# Mutating a minibinder against a DUF497-containing protein

The target is a protein containing DUF497.

Target sequence: MGILGVRYFMPIEFDAVKNAINVAKHGVDFKVVDAFEWDTAVVVEDTRREYGETRLIALGYIGDRLHVLAFTIRDGNIRPISLRKANSREIRRYAEA

Starting binder sequence: MYEKLSREERRNVAMYAAVKFVMFKIKGNDEEAVKFFKENGLEELLELFEKRYDIFKEIFYER

In silico complex, binder last:
Amino acid sequence: MGILGVRYFMPIEFDAVKNAINVAKHGVDFKVVDAFEWDTAVVVEDTRREYGETRLIALGYIGDRLHVLAFTIRDGNIRPISLRKANSREIRRYAEA
Amino acid sequence: MYEKLSREERRNVAMYAAVKFVMFKIKGNDEEAVKFFKENGLEELLELFEKRYDIFKEIFYER
């Protein structure tokens, strides 16, 4: 078996203030990222702005609802920036794949 | 291989693999990506990530 020579678990780490902002804005707690279904997700780079760090966007399921997770990687950890339910356009595009 | 892992292990491996995939795409290291995924028994994940990446990258980039 091809065992990864690197840890294949990336802890999820977030700032409580950013989480509170996300809950206020989107009604979604960053804690639910632990249930994000990565094997069926789409992950792309977010190049809409120059952030000074690599930012990524994932479209994937949490439970039976599609979500959009913006995040970065730091020190081997996933750091959520925002998390929201996907809108109808995003759901239709995902369903067409 | 990947399919022999527990459900929790598969979720963790898929998380790591998705991040590695997009990092390889950002760097333009497609041959290195194939090598990495093959060496770790993750060829099926790579095929899924490649297919979805091409279809969905436009959702978030309008220009």
């Amino acid at each position: 078996m091809g065992i990864l020579g690197v840890r294949y678990f990336m802890p999820i780490e977030f700032d409580a203030v950013k989480n509170a902002i996300n809950v206020a804005k989107h009604g979604v707690d960053f804690k639910v990222v632990d249930a994000f279904e990565w094997d069926t997700a789409v992950v792309v780079e977010d190049t809409r702005r120059e952030y000074g760090e690599t930012r990524l966007i994932a479209l994937g399921y949490i439970g039976d609802r599609l979500h959009v997770l913006a995040f970065t990687i730091r020190d081997g950890n996933i750091r959520p920036i925002s998390l929201r339910k996907a809108n109808s356009r995003e759901i239709r595009r995902y369903a067409e794949a | 291989m990947y399919e022999k892992l527990s459900r929790e292990e598969r979720r963790n491996v898929a998380m790591y693999a998705a991040v590695k995939f997009v990092m390889f795409k950002i760097k333009g290291n497609d041959e290195e990506a194939v090598k990495f995924f093959k060496e770790n028994g993750l060829e099926e994940l790579l095929e899924l990530f490649e297919k979805r990446y091409d279809i969905f990258k436009e959702i978030f980039y309008e220009r």

Every structure and binding outcome described here is a computational prediction, not a measurement.

## Step 1: Met1Glu, Tyr16Phe, Ala18Pro

Q: In the binder's first helix, Tyr16 rests on target Leu4, Tyr8 and Met10, while binder Met1 and Ala18 only graze the target. What do these mutations do?

A: Predicted affinity is about the same, so the starting design remains the parent sequence. The binder shifts, bringing Phe16 against target Met10, Trp38 and Ile78, and Pro18 against target Asp39. Contacts lost by binder Ala14 may offset these gains.

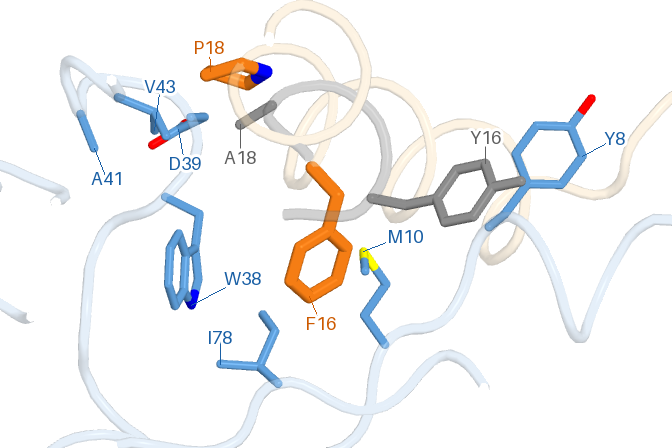
Tyr16Phe and Ala18Pro near target Met10, Trp38 and Asp39, with old side chains gray, new ones orange and target residues blue. Dashes in these pictures mark polar contacts in a single prediction; a bond that most other predictions lack is treated as absent in the text.

## Step 2: Tyr16Phe, Phe49Trp, Phe60Tyr

Q: Binder Tyr16 touches target Leu4, Tyr8 and Met10; Phe49, in helix 3, skims target Trp38, Asp39 and Ala41; and Phe60, in the terminal loop, meets target Val44, Ile57 and Val68. Does exchanging these aromatics matter?

A: The predicted effect is neutral, and the parent sequence stays. Trp49 hydrogen-bonds to the target's Ala41 backbone and Tyr60 to its Glu90, but binder Ile59 loses a backbone bond, perhaps cancelling the benefit.

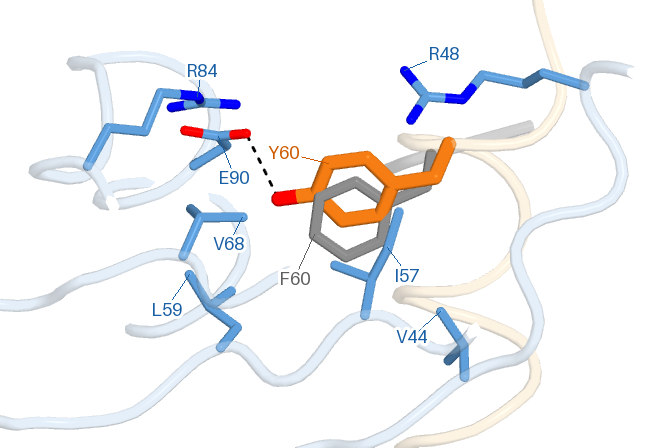
Phe60Tyr among target Val44, Arg48, Ile57 and Glu90.

## Step 3: Phe36Leu, Glu39Ala

Q: In binder helix 2, Phe36 touches target Leu4, and Glu39 has no stable partner. What if both shrink?

A: Predicted affinity hardly moves, and neither mutation is kept. Neither new residue holds a target contact, suggesting that the ring's contact with target Leu4 contributes little.

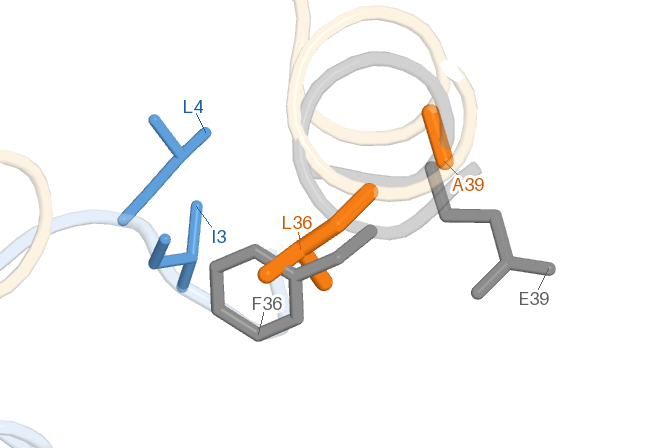
Phe36Leu and Glu39Ala with target Ile3 and Leu4.

## Step 4: Met15Ile, Phe36Asp, Tyr61Phe

Q: Binder Met15 lies against target Phe9, Met10, Trp38 and Ile78, and Phe36 against target Leu4. Tyr61 bonds to the target's Glu45 backbone and touches its Thr47 and Arg48. How do the replacements fare?

A: Predicted affinity is lower, so they are dropped. Ile15 loses target Phe9, Asp36 has no lasting contact, and Phe61 touches target Val44, Asp46 and Arg48 without the hydrogen bond. Any of these losses could be responsible.

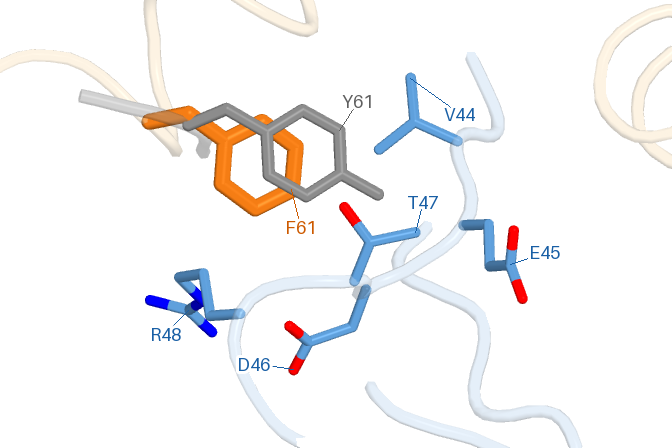
Tyr61Phe beside target Val44 through Arg48.

## Step 5: Ile59Phe, Phe60Tyr

Q: Ending binder helix 3, Ile59 touches target Glu90 and Arg93, and its backbone bonds to target Arg89. Phe60 meets target Val44, Ile57 and Val68. What follows from enlarging both?

A: Predicted affinity is higher, and this becomes the parent sequence. Phe59 lies along target Arg89, Glu90 and Arg93, while Tyr60 touches target Ile57 and Leu59 and hydrogen-bonds to Glu90. Since Phe60Tyr was part of a neutral set in step 2, the gain may depend on the new ring at 59 covering those long side chains.

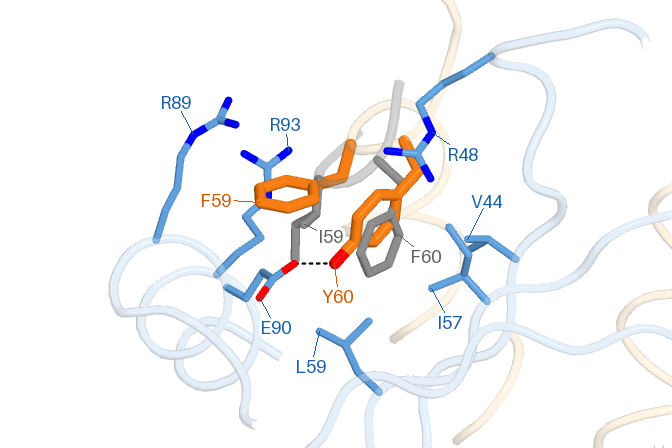
Ile59Phe and Phe60Tyr with target Ile57, Leu59, Arg89, Glu90 and Arg93.

## Step 6: Asn12Lys, Tyr16Glu, Glu62Val

Q: Binder Asn12 touches target Phe9, Tyr16 covers target Tyr8 and Met10, and Glu62 brushes target Thr47 and Arg48. Does altering their charges matter?

A: The predicted effect is neutral, leaving the parent sequence in place. Lys12 and Glu16 keep the same partners, Glu16 adds a bond to the target's Tyr8 backbone, and Val62 meets target Arg48. These positions appear tolerant.

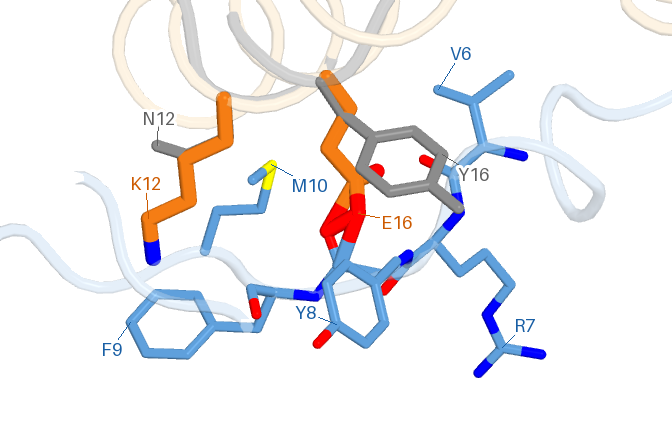
Tyr16Glu and Asn12Lys beside target Tyr8, Phe9 and Met10.

## Step 7: Ala14Ile, Ala18Gly, Arg52Glu

Q: Binder Ala14 sits against target Trp38 and Asp39, Ala18 grazes target Trp38 and Val43, and Arg52, in helix 3, contacts target Thr40, Val42 and Ala97. What happens when all three change?

A: Predicted affinity is far lower, and the set is discarded. The binder cannot be placed reliably, so contacts offer no explanation. Crowding at 14, a helix loosened by glycine and charge reversal at 52 are all plausible.

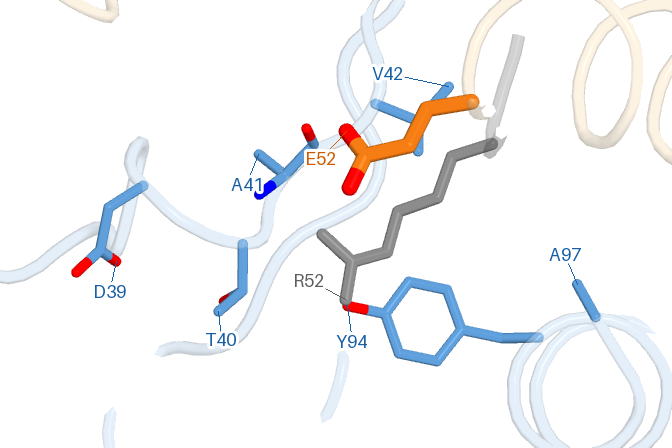
Arg52Glu with target Asp39, Thr40, Val42, Tyr94 and Ala97.

## Step 8: Ile55Ala, Tyr61Ser, Glu62Lys

Q: Binder Ile55 touches target Arg93 and Ala97, bonding to the former through its backbone. Tyr61 and Glu62 only skim target Thr47 and Arg48. What do two smaller residues and a reversed charge do?

A: The predicted effect is positive, and all three are carried forward. Ala55 keeps the bond and target Ala97, Ser61 stays peripheral, and Lys62 meets target Arg48. Binder Tyr60 gains backbone-to-backbone bonds with target Thr47 and Arg48, suggesting a better seated loop, though no single mutation can be credited.

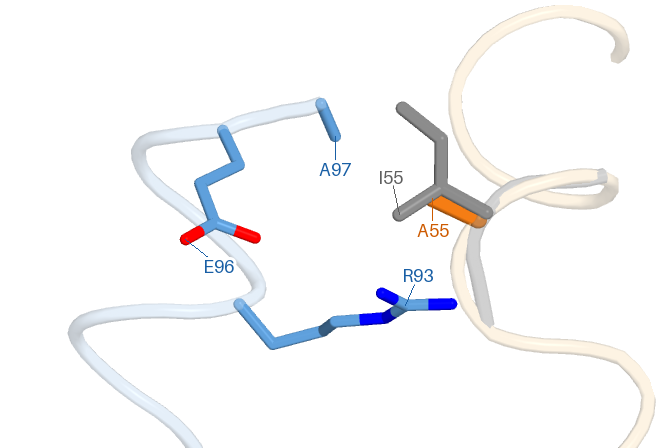
Ile55Ala near target Arg93, Glu96 and Ala97.

## Step 9: Met15Glu, Ala55Tyr, Phe59Trp

Q: Binder Met15 contacts target Met10, Trp38 and Ile78; Ala55 meets target Arg93 and Ala97; and Phe59 covers target Arg89, Glu90 and Arg93. How do an acid and two bulkier residues fare?

A: Predicted affinity is lower, so the parent sequence stands. Glu15 hydrogen-bonds to target Met10 and Trp38, and Tyr55 to target Arg93 and Glu96, but Trp59 loses target Arg89 and binder Tyr60 loses both backbone bonds. Disturbing the loop or partly burying an acid may outweigh the new bonds.

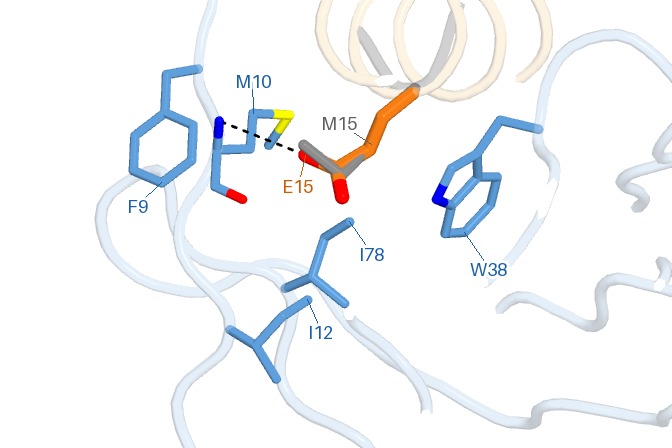
Met15Glu among target Met10, Trp38 and Ile78.

## Step 10: Met15Arg, Glu44Lys, Leu46Tyr

Q: Binder Met15 rests on target Met10, Trp38 and Ile78, whereas Glu44 and Leu46, in helix 3, lack stable target contacts. What does this set do?

A: It gives higher predicted affinity and becomes the parent sequence. Arg15 bonds to the target's Met10 backbone and lies against its Ile12, Trp38 and Ile78. Arginine's long stem and polar tip probably suit this site. Lys44 and Tyr46 stay off the interface, but indirect contributions remain possible.

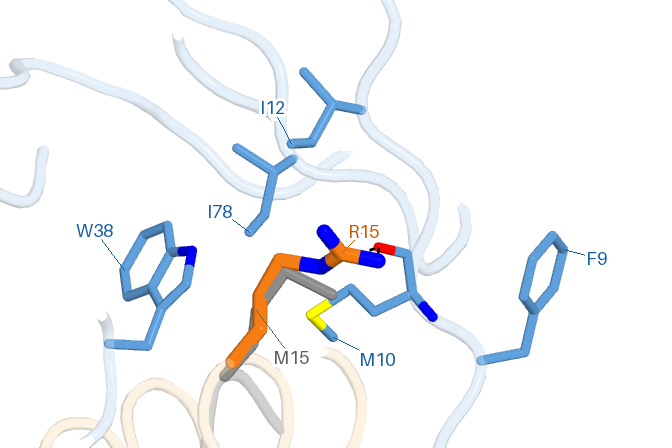
Met15Arg among target Met10, Ile12, Trp38 and Ile78.

## Step 11: Leu42Met, Phe59His, Tyr60Glu

Q: Binder Leu42 now has no steady partner, Phe59 covers target Arg89, Glu90 and Arg93, and Tyr60 engages target Val44, Thr47, Arg48, Ile57, Leu59 and Glu90. What is the effect of replacing them?

A: The predicted effect is negative, and nothing is kept. Met42 reaches target Ile3, His59 bonds to target Glu96, and Glu60 forms a salt bridge with target Arg93. These apparently cannot replace the aromatic packing and the loop's backbone bonds.

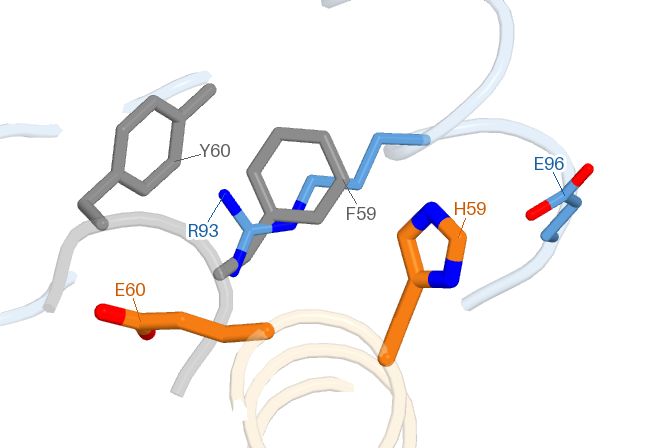
Tyr60Glu and Phe59His near target Arg93 and Glu96, with the old binder laid onto the new pose.

## Step 12: Tyr16Leu, Asn40Glu, Phe56Val

Q: Binder Tyr16 touches target Tyr8 and Met10, Asn40 grazes target Gly2 and Ile3, and Phe56 sits among target Val42, Leu59, Arg93 and Tyr94. What comes of removing two rings and adding an acid?

A: Predicted affinity is essentially unchanged, and the parent sequence is retained. Leu16 keeps both partners, Glu40 meets target Gly2, and Val56 contacts target Val42, Val44 and Leu59. New hydrogen bonds from binder Arg52 and Lys57 may compensate for the smaller side chain.

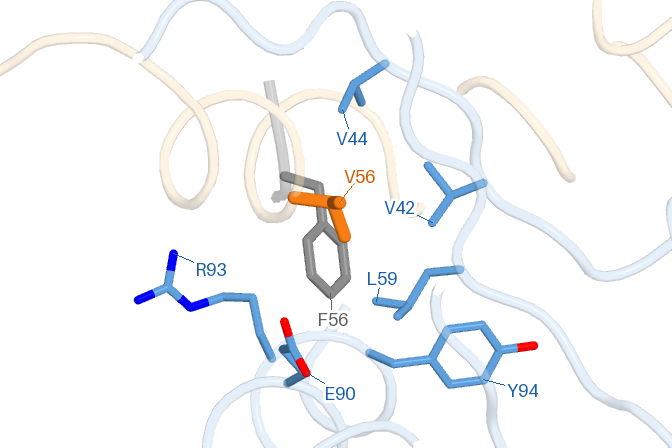
Phe56Val among target Val42, Val44, Leu59 and Tyr94.

## Step 13: Asn12Lys, Arg15Gln

Q: Binder Asn12 touches target Tyr8, while Arg15 bonds to the target's Met10 backbone and contacts its Ile12, Trp38 and Ile78. How do lysine and glutamine compare?

A: The predicted effect is neutral, and neither is adopted. Lys12 touches target Tyr8 and Phe9. Gln15 keeps the backbone bond and adds one to target Trp38, so a positive charge seems unnecessary. Glutamate made the same bonds in step 9, hinting that its charge or the accompanying mutations caused that decline.

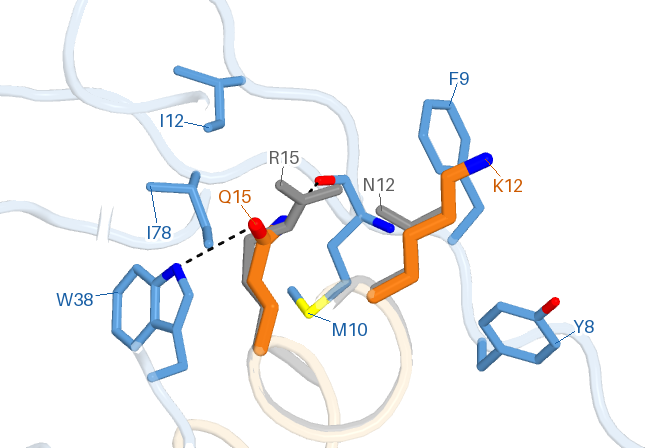
Arg15Gln and Asn12Lys with target Tyr8, Phe9, Met10 and Trp38.

## Step 14: Met1Tyr, Arg52Ala, Phe56Val

Q: Binder Met1 touches the target's own Met1, Arg52 contacts target Val42, Tyr94 and Ala97, and Phe56 meets target Val42, Leu59, Arg93 and Tyr94. What happens when they change together?

A: Predicted affinity is much lower, and the mutations are dropped. Tyr1 has no stable contact, and neither Ala52 nor Val56 reaches target Tyr94. Phe56Val was tolerated in step 12, so the likelier cause is losing Arg52, alone or together with the ring.

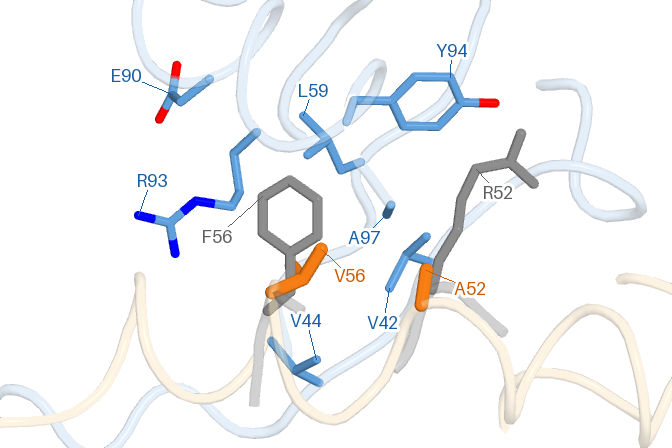
Phe56Val and Arg52Ala near target Val42, Val44, Tyr94 and Ala97.

## Step 15: Arg7Lys, Glu47Lys, Glu58Asp

Q: None of these helical binder residues holds a steady target contact. Does mutating them register?

A: Predicted affinity stays level, and the parent sequence is unchanged. The replacements also stay clear of the target, which probably explains the result.

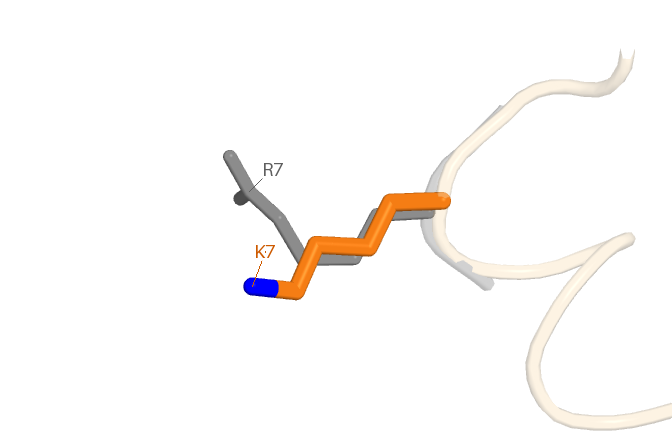
Arg7Lys, with no target residue close enough to draw.

## Step 16: Ala55Ser, Phe56Tyr

Q: Binder Ala55 touches target Ala97 and bonds to target Arg93, while Phe56 contacts target Val42, Leu59, Arg93 and Tyr94. What does adding a hydroxyl to each do?

A: The predicted effect is negative, so both are rejected. Tyr56 adds a bond to the target's Tyr94 backbone, but Ser55 loses target Ala97, and binder Tyr60 loses its backbone bond to target Arg48. Hydroxyls may fit poorly on this largely nonpolar patch.

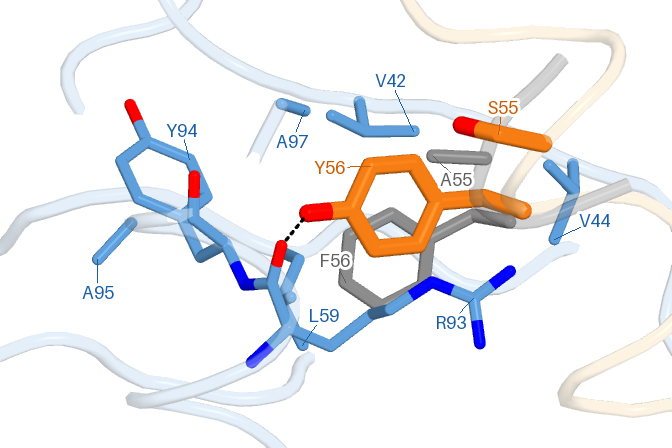
Phe56Tyr and Ala55Ser with target Val42, Arg93, Tyr94 and Ala97.

## Step 17: Phe49Tyr, Tyr60Phe, Ser61Tyr

Q: Binder Phe49 touches target Asp39, and Ser61 brushes target Thr47 and Arg48. Tyr60 bonds to target Thr47, Arg48 and Glu90 amid nonpolar contacts. How does this aromatic reshuffle fare?

A: Predicted affinity comes out lower, and the parent sequence stays. Tyr49 bonds to the target's Trp38 backbone and Tyr61 touches its Thr47, but Phe60 retains only packing against target Ile57 and Glu90. Position 60's lost hydrogen bonds are a likely, though unisolated, cause.

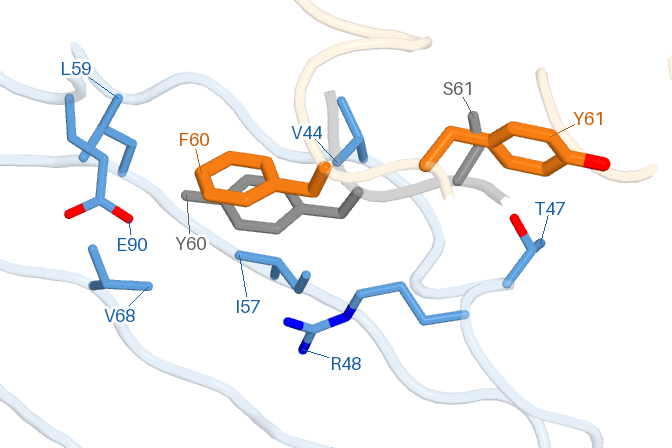
Tyr60Phe and Ser61Tyr near target Thr47, Arg48, Ile57 and Glu90.

## Step 18: Tyr2Gln, Phe49His, Arg52Lys

Q: Binder Tyr2 grazes target Asp39, Phe49 rests on it, and Arg52 contacts target Val42, Tyr94 and Ala97. What do these substitutions change?

A: Predicted affinity is similar, and they are not carried forward. Gln2 has no lasting contact, and His49 bonds to the backbone of target Trp38 and Ala41. Lys52 keeps arginine's partners and bonds to the backbone of target Tyr94 and Ala97, suggesting that either long, basic residue serves.

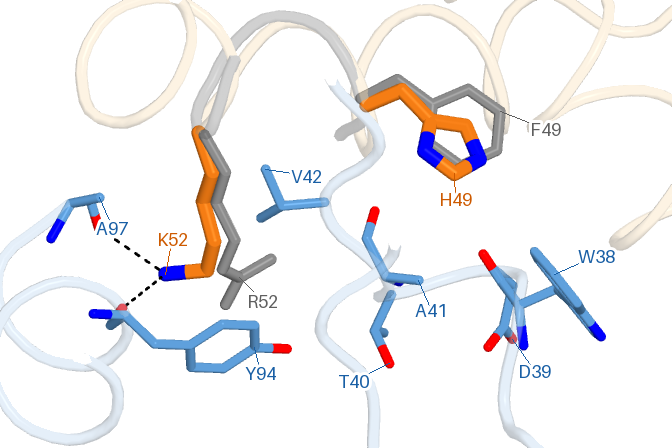
Arg52Lys and Phe49His with target Trp38, Ala41, Tyr94 and Ala97.

## Step 19: Tyr2Ile, Tyr16Ile, Leu45Asn

Q: Binder Leu45 lies against target Asp39, which Tyr2 only skims, and Tyr16 covers target Tyr8 and Met10. What results from replacing them?

A: The predicted effect is negative, and the set is discarded. Ile2 grazes target Leu4 and Ile16 adds target Ile3, but Asn45 scarcely reaches target Asp39 and binder Phe49 loses it. Looser packing there may be responsible, although the isoleucines cannot be ruled out.

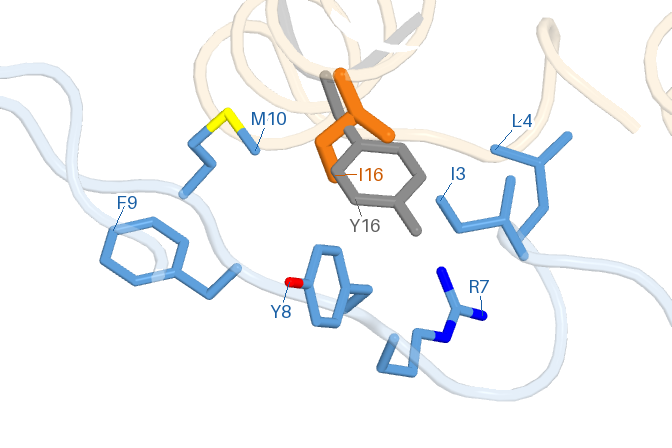
Tyr16Ile beside target Ile3, Tyr8 and Met10.

## The resulting design

The best design comes from step 10 and carries Met15Arg, Glu44Lys, Leu46Tyr, Ile55Ala, Ile59Phe, Phe60Tyr, Tyr61Ser and Glu62Lys. Its predicted affinity is far higher than the starting design's, and its interface is modelled with confidence.

Final binder sequence: MYEKLSREERRNVARYAAVKFVMFKIKGNDEEAVKFFKENGLEKLYELFEKRYDAFKEFYSKR

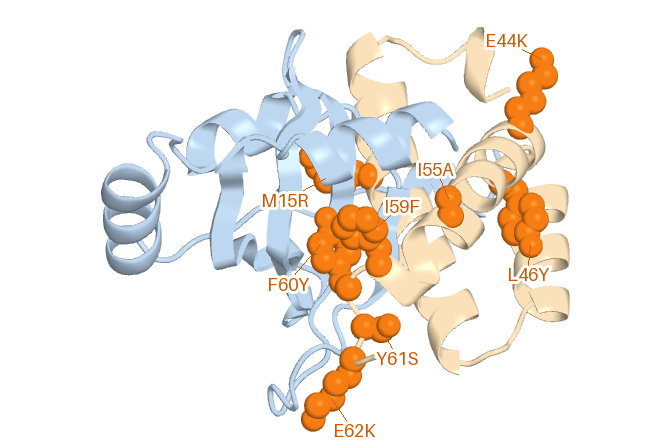
The final complex, with the target pale blue, the binder pale orange and side chains that differ from the start as orange spheres.

## What this target wants from a binder

Because mutations came in groups, preferences at single positions are inferences. In binder helix 1, the predictions favor arginine or glutamine at 15, lying on target Trp38 and Ile78 while bonding to the target's Met10 backbone. Binder Ala14, Val19 and Val22 supply compact nonpolar packing, and positions 12 and 16 accept some variety.

In helix 3 and the following loop, the predictions favor leucine at 45, a long basic residue at 52, alanine at 55, a nonpolar residue at 56 and phenylalanine at 59. Tyrosine is preferred at 60, where its ring meets target Ile57 and Leu59, its hydroxyl can reach target Glu90, and its backbone pairs with target Thr47 and Arg48.

The predictions argue against acids at binder positions 15, 52 and 60, against shrinking 52 and 56 together, and against gaining side-chain hydrogen bonds at the expense of nonpolar packing or the loop's backbone pairing.